Mutants of a Minibinder Directed at Acyl Carrier Protein

The target was acyl carrier protein from Enterobacteriaceae, and the binder was a minibinder of 92 residues.

Target sequence: MVNREIVMDYILSCLQDLVENGVEIKPDSDLVNDLGLESIKVMDLLMMLEDRFDISIPINILLDVKTPAQLMETLLPWLENN

Starting design: NKNSSKYIYKKQKKITKDFAELMEKLADKDPKVSKERVEEFIKDMAQLTPEEQLEFLLDFMEELYEEIKDEMDEEDKKELKSLIKKQEKLVQ

The predicted pose of the binder on its target:
Amino acid sequence: MVNREIVMDYILSCLQDLVENGVEIKPDSDLVNDLGLESIKVMDLLMMLEDRFDISIPINILLDVKTPAQLMETLLPWLENN
Amino acid sequence: NKNSSKYIYKKQKKITKDFAELMEKLADKDPKVSKERVEEFIKDMAQLTPEEQLEFLLDFMEELYEEIKDEMDEEDKKELKSLIKKQEKLVQ
């Protein structure tokens, strides 16, 4: 069973590996402006999520998703339909 | 069937990421390639429909190859040609 807590915990865990040490990671942190992630790193995050949850995520979500919370909200419908 | 939406999204993202990484490597070597150009490329891809992404990526990689092929070492040329071939198969 996949739920909001499981998805958020995994996103934050992946971000620990992608973000520089010492940077605080919160669900409302801006992936680019607060966490310093380039688009390539955000693509890495998407691929990690695809593998973990066995889903397909179009690259297009890069336009609208700015935070881990937004990413979680965007992914939940994909998880429920898969 | 390799044409399912799930397969195409994953394959397209993988090729796009591999190409973007090659572009970042080239940005250290060639003034015609910059980190800003890499970021712009990814954002342009993200604005396109999945069908448009297929053709855009192929066209972009071929144009870049022709633009800088005389400035690339053989290893980088081989990598870019390999990515172009992978994308050609996906477009078909």

The complexes were computer models, and every statement about binding was a prediction drawn from them, not a measurement.

The first mutant carried a single substitution, A20I, which was predicted to render the binder less potent at binding the target. A20 lay in the binder's first helix, against target I40. The isoleucine kept that contact and added one with target M43, but binder I42, in the second helix, lost its own contact with M43. A plausible reading is that the bulkier side chain took space already in use. The starting design remained the running best.

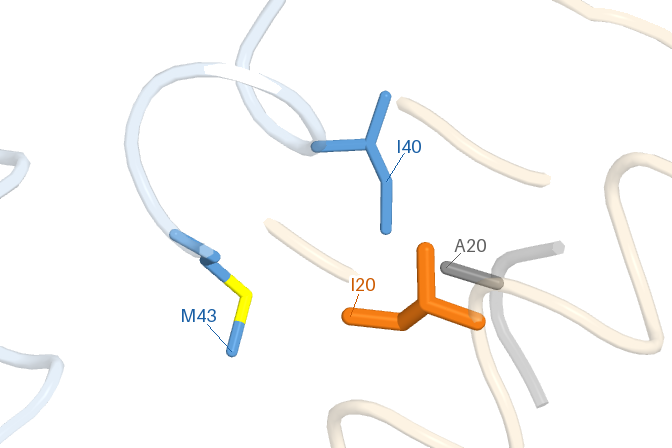
Close-up of A20I, with the old side chain in gray, the new one in orange, and target residues I40 and M43 in blue. Throughout, dashed lines are the polar contacts of just the one model drawn; the description keeps to bonds found in a majority of the models.

What was modelled next was K13E/V38Y/E39Q, and it appeared to impair binding to the target severely. In the running best, K13 in helix 1 packed against target M47 and E50, formed a salt bridge with E50, and hydrogen-bonded through its side chain to the backbone of I57. E39, in helix 2, hydrogen-bonded to S39, and V38 had no lasting contact. The mutant's pose was too uncertain for its contacts to be read. Glutamate at position 13 would have placed a negative charge where a positive one had met E50, which may have contributed, but the three changes were not separated. None was kept.

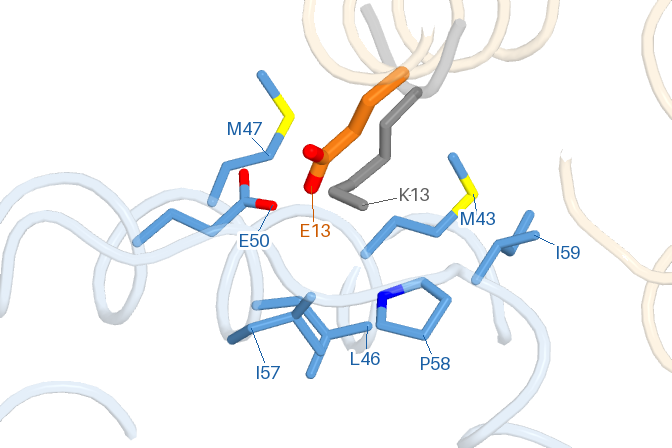
Close-up of K13E, laid onto the pose of the earlier design, with target residues M43, L46, M47, E50, I57, P58 and I59.

The third mutant, K13Y/E39I/M45L, was in brief predicted to hurt binding badly. It altered positions 13 and 39 again, together with M45, a helix 2 residue that packed against target I59. The model again gave no dependable pose. Neither tyrosine nor isoleucine carries a charge, so the salt bridge to E50 could not have survived, and this may be part of the reason. The share of each substitution remained unknown, and the starting design was retained.

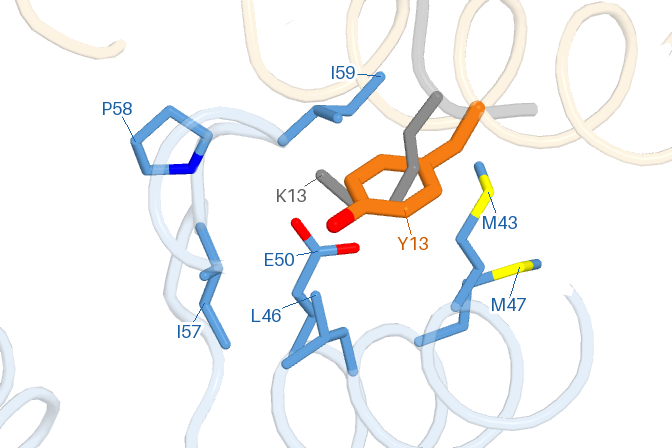
Close-up of K13Y, with target residues M43, L46, M47, E50, I57, P58 and I59.

E39F was then tested alone, and the binding call against the target was a predicted loss. E39 had hydrogen-bonded through its side chain to both the backbone and the side chain of target S39, and had packed on the same residue. The phenylalanine kept no steady contact. Elsewhere, the backbone hydrogen bond from K6 to S56 and the packing of I42 on I40 disappeared. The likely reason is that a phenylalanine side chain cannot replace the hydrogen bonds of glutamate. The substitution was dropped.

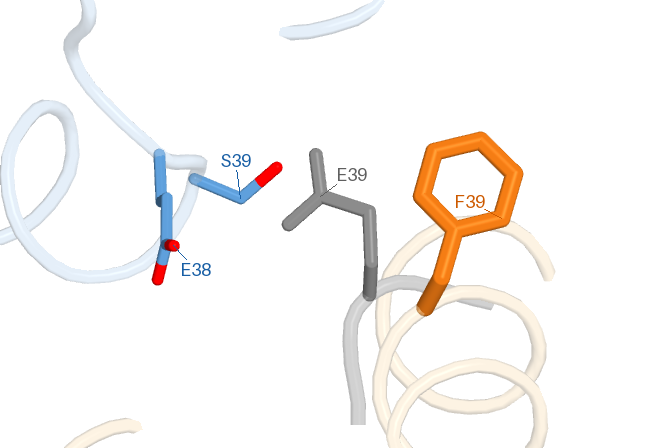
Close-up of E39F, with target residues E38 and S39.

The likely effect of A20K/K35S/M45F was that binding became much weaker, according to the prediction. A20 faced target I40, M45 packed on I59, and K35, in helix 2, made only slight contact with target E38. No reliable pose was obtained, so the new contacts could not be described. A long, charged lysine beside I40 is a poor match in polarity and may have been one cause, but the combination did not isolate it. The running best was unchanged.

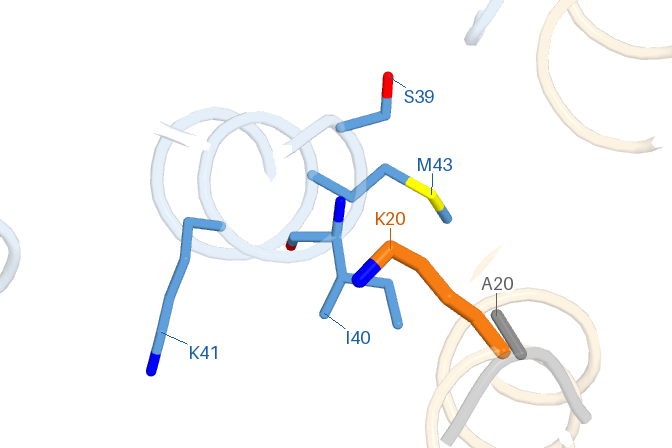
Close-up of A20K, laid onto the pose of the earlier design, with target residues S39, I40, K41 and M43.

Q53F, applied to this binder, yielded a looser predicted binder of the target. Q53 sat in the third helix, where it packed on target I59 and hydrogen-bonded to N60. The phenylalanine retained the contact with I59 but not the hydrogen bond, and the backbone hydrogen bonds from A46 and L48 to N60 were lost as well. The exchange of a polar side chain for a nonpolar one probably accounts for at least the first of these losses. Q53 was therefore kept.

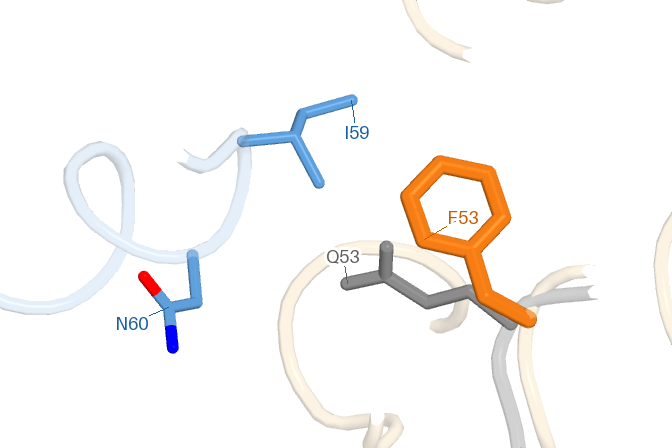
Close-up of Q53F, with target residues I59 and N60.

The next mutant, K13F/K17Y/A46N, was predicted to render the binder far less potent at binding the target. K13 and K17 formed salt bridges with target E50 and D44 respectively, and K17 also packed on M43 and M47. A46, in helix 2, packed on L63 and gave a backbone hydrogen bond to N60. The mutant had no trustworthy pose. Two positive charges facing acidic residues were removed at once, a plausible contributor, though A46N may have mattered as much. The running best stood.

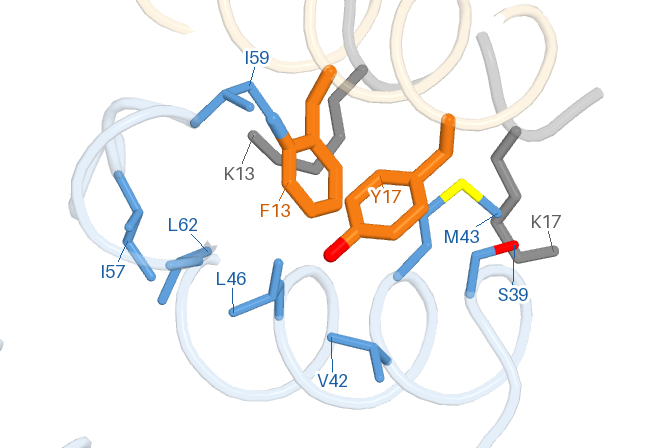
Close-up of K13F and K17Y, with target residues S39, V42, M43, L46, I57, I59 and L62.

What was modelled in the following case was K35E, and it appeared to leave binding to the target essentially unaffected. K35 had only grazed target E38. The glutamate placed a like charge near E38, which would ordinarily be unfavorable, but the original contact was so slight that the position probably carried little weight. With no predicted gain, K35 was retained.

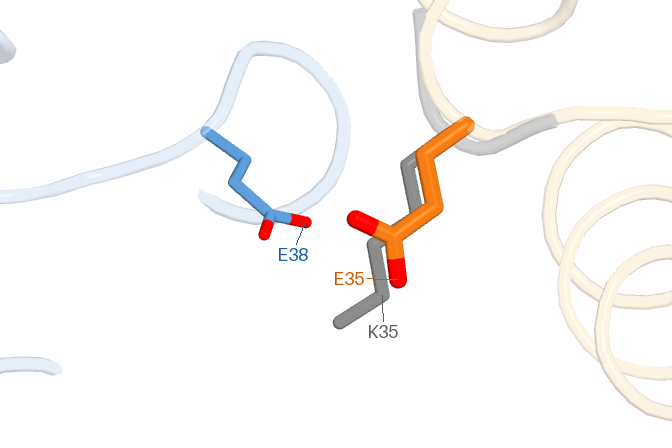
Close-up of K35E, with target residue E38.

K11Q/K13L/L48G came next, and in brief it was predicted to help binding. The leucine at position 13 gave up the salt bridge with E50 and the hydrogen bond to I57, but packed on target M43, L46, M47 and I59. G48, in the loop after helix 2, kept the backbone hydrogen bond to N60, and position 11 had no steady contact before or after. T16 moved from M43 to I59, and I42 lost I40. A nonpolar side chain among nonpolar neighbors offers a reasonable explanation, although the three changes were not tested apart. This mutant became the running best.

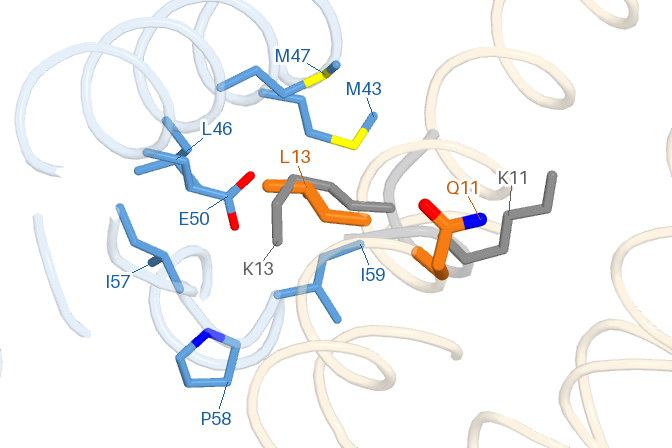
Close-up of K13L and K11Q, with target residues M43, L46, M47, E50, I57, P58 and I59.

The binding call for Y9L against the target was a predicted gain. In the new running best, Y9 in helix 1 packed on target P58 and W78. The leucine gave up both and packed on S56 instead. The contacts do not explain the result, since the smaller side chain touched fewer target residues. As the only change, however, the substitution itself earned the predicted improvement, and it was carried forward.

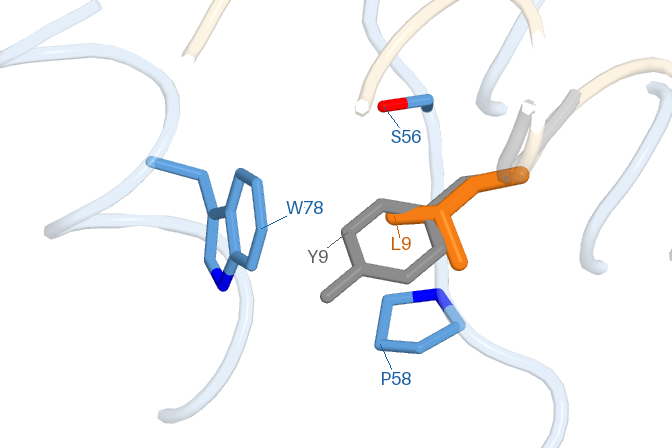
Close-up of Y9L, with target residues S56, P58 and W78.

The likely effect of K10R/K14F/A46H was that binding became much weaker, as predicted. K10 packed on target E50 and S56, K14 packed on M47, and A46 supplied its packing on L63 and backbone hydrogen bond to N60. No confident arrangement emerged for the mutant. Arginine preserves the positive charge of lysine, so charge at position 10 is an unlikely culprit; the larger side chains at 14 and 46 are more plausible ones, without proof. The running best kept all three original residues.

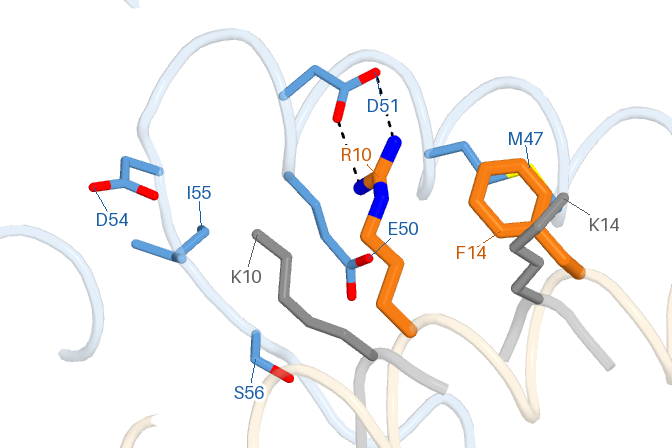
Close-up of K10R and K14F, with target residues M47, E50, D51, D54, I55 and S56.

S5L/K6N/E21S, applied to this binder, yielded a predicted binder roughly equivalent to the running best. K6, near the start of helix 1, had formed a salt bridge with target D54, hydrogen-bonded to that residue's backbone, and packed on D54, I55 and S56. The asparagine kept only the packing on S56 and added a backbone hydrogen bond to it. S21 made less contact with I40 than E21 had, but removed a negative charge close to D44. S5 touched nothing before or after. Losses and relief may have cancelled, and the mutant was not carried forward.

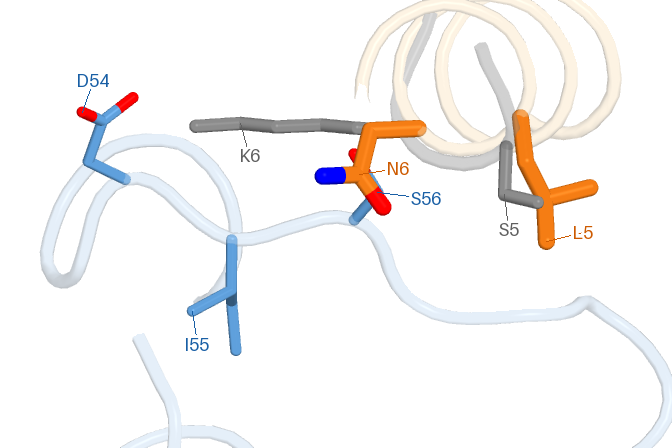
Close-up of K6N and S5L, with target residues D54, I55 and S56.

The mutant K17E/E21R/Q53N was predicted to render the binder far less potent at binding the target. E17 still packed on M43, D44 and M47, but its salt bridge with D44 had become a clash of like charges. R21 formed a salt bridge with D44 while also lying near the positive K41. N53 lost the hydrogen bond to N60 and only brushed I59. The charge reversal at position 17 is the likeliest cause, though it was not isolated. E39 regained contacts with S39, evidently without compensating. The running best was left as it was.

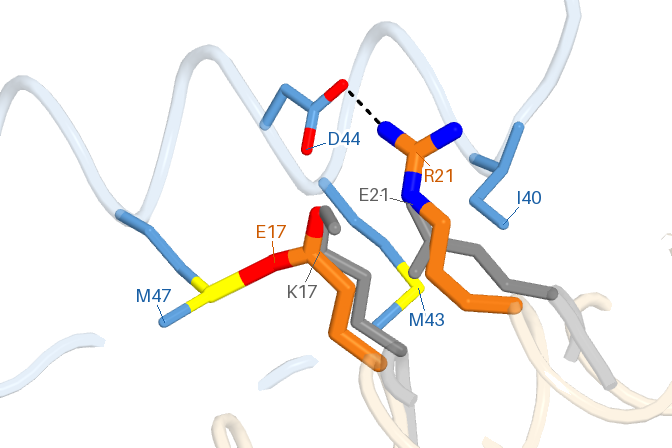
Close-up of K17E and E21R, with target residues I40, M43, D44 and M47.

What was modelled next was K10W/I42L/A46Y, and it appeared to impair binding to the target severely. I42, in helix 2, had packed on target S39 and M43, beside the contacts of K10 with E50 and S56 and of A46 with L63 and N60. The pose could not be trusted, so the new contacts are unknown. Isoleucine and leucine are close in size and polarity, which makes the two large aromatic side chains the more probable source of trouble. None of the changes was adopted.

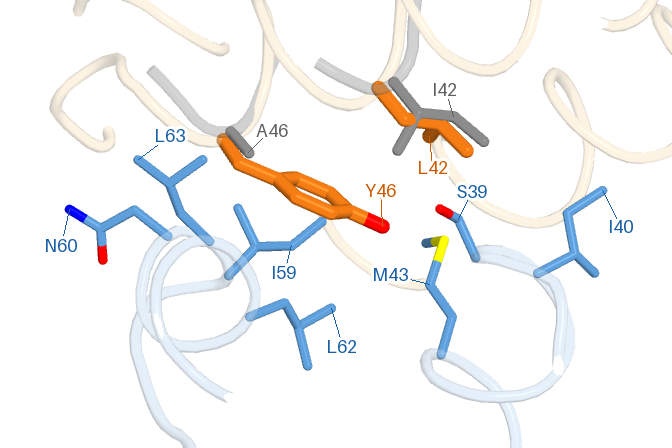
Close-up of A46Y and I42L, with target residues S39, I40, M43, I59, N60, L62 and L63.

Q12I/E21D/F60Q was, in brief, predicted to help binding. In helix 1, I12 gained a faint contact with target I59, and D21 touched I40 only lightly and no longer crowded D44 with like charge. Position 60, in helix 3, had no steady contact in either version. K10 gained a salt bridge with E50 and a side-chain hydrogen bond to the backbone of I55. K6 lost its salt bridge with D54 but gained a backbone hydrogen bond to S56, and L9 lost S56. The new charge pairing of K10 may underlie the improvement, but no single substitution can be credited. All three were carried forward.

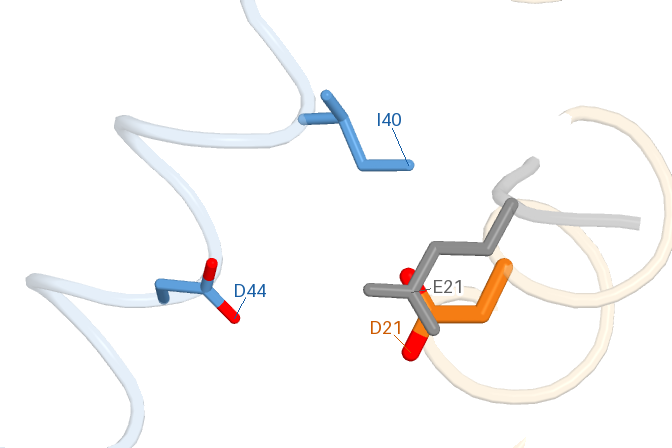
Close-up of E21D, with target residues I40 and D44.

The binding call for A20W/A46Y/Q53L against the target was a large predicted loss. Both alanines had packed closely on the target, A20 on I40 and A46 on L63, and Q53 had hydrogen-bonded to N60. The modelled pose was unreliable. Large aromatic rings in place of two small side chains probably could not be accommodated, while leucine at position 53 could not have kept the hydrogen bond. The contributions remained entangled, and the running best was retained.

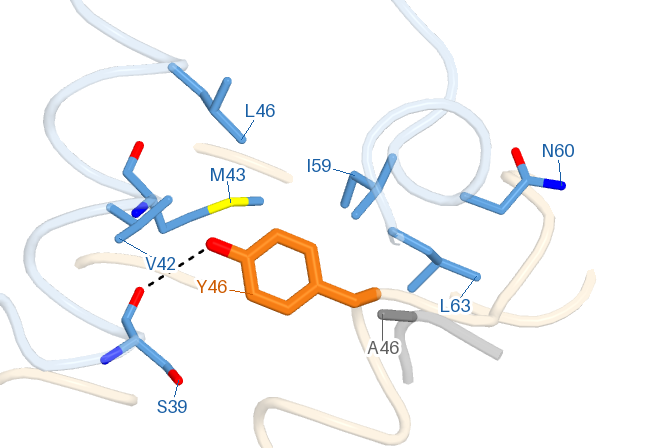
Close-up of A46Y, with target residues S39, V42, M43, L46, I59, N60 and L63.

The likely effect of L13K/A46V/G48S was that binding became much weaker, again as a prediction. K13 recovered the salt bridge with E50 and the hydrogen bond to I57, but lost the packing on M43, while K10 lost its own salt bridge with E50 and its bond to I55. V46 packed on L62 and L63, yet the backbone hydrogen bonds from positions 46 and 48 to N60 were both gone, as was that from K6 to S56. The lost hydrogen bonds probably outweighed the one salt bridge regained. L13, A46 and G48 stayed.

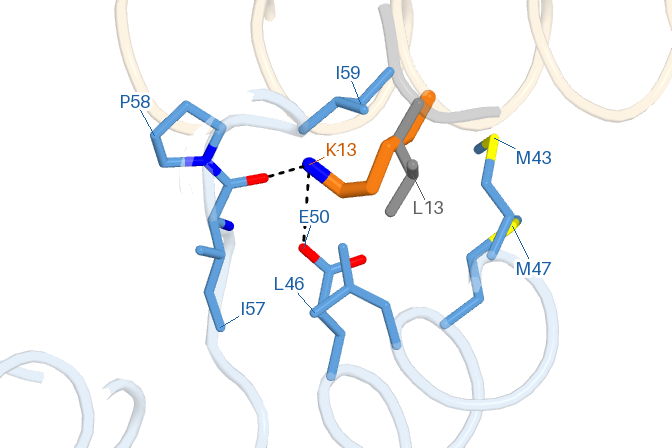
Close-up of L13K, with target residues M43, L46, M47, E50, I57, P58 and I59.

T16L, applied to this binder, yielded a looser predicted binder of the target. T16, in helix 1, packed on target M43 and I59, and the leucine touched the same two residues. The one recorded loss was the contact of L13 with I59, perhaps because the larger side chain crowded its neighbor. T16 was kept.

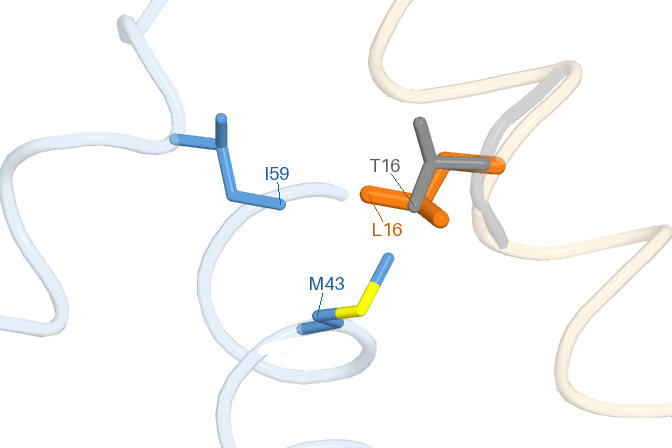
Close-up of T16L, with target residues M43 and I59.

The overall best was therefore the mutant that had gained Q12I/E21D/F60Q. Relative to the starting design it carried Y9L/K11Q/Q12I/K13L/E21D/L48G/F60Q, and it was predicted to bind far better than that design.

Final design: NKNSSKYILKQILKITKDFADLMEKLADKDPKVSKERVEEFIKDMAQGTPEEQLEFLLDQMEELYEEIKDEMDEEDKKELKSLIKKQEKLVQ

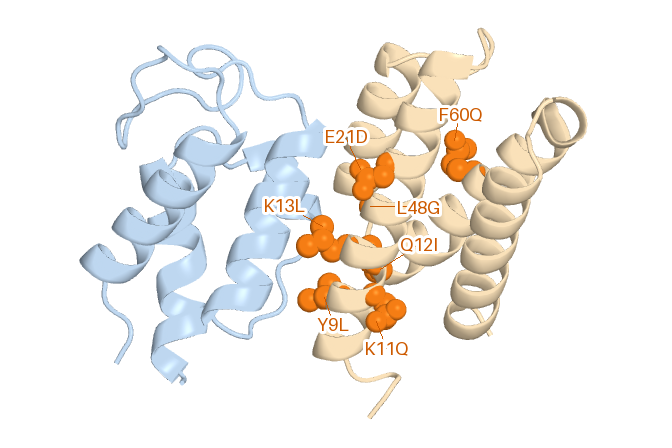
The whole final complex, with the target in pale blue, the binder in pale orange, and the side chains that differ from the starting design as orange spheres.

Taken together, the predictions favored a binder whose first helix set nonpolar and positively charged residues against the target's M43, M47, D44 and E50. Leucine at position 13 suited the nonpolar patch, though its support came only from combinations. Lysine at 17 paired with D44, and both replacements there fell in much weaker mutants; lysine at 10 paired with E50. Leucine was favored over tyrosine at position 9, for reasons the contacts did not show. Small side chains were favored at 20 and 16, where larger isoleucine and leucine, each tested alone, were predicted to weaken binding. In the second helix, the predictions favored glutamate at 39 for its hydrogen bonds to S39, and alanine at 46, where every replacement tried belonged to a much weaker combination. Glutamine at 53 was favored for its hydrogen bond to N60, which the backbone at 46 and 48 also bonded. The changes to avoid were bulk at the tightly packed small positions, negative charge facing D44 or E50, and nonpolar side chains in place of E39 or Q53. Position 35, by contrast, appeared to tolerate a reversal of charge.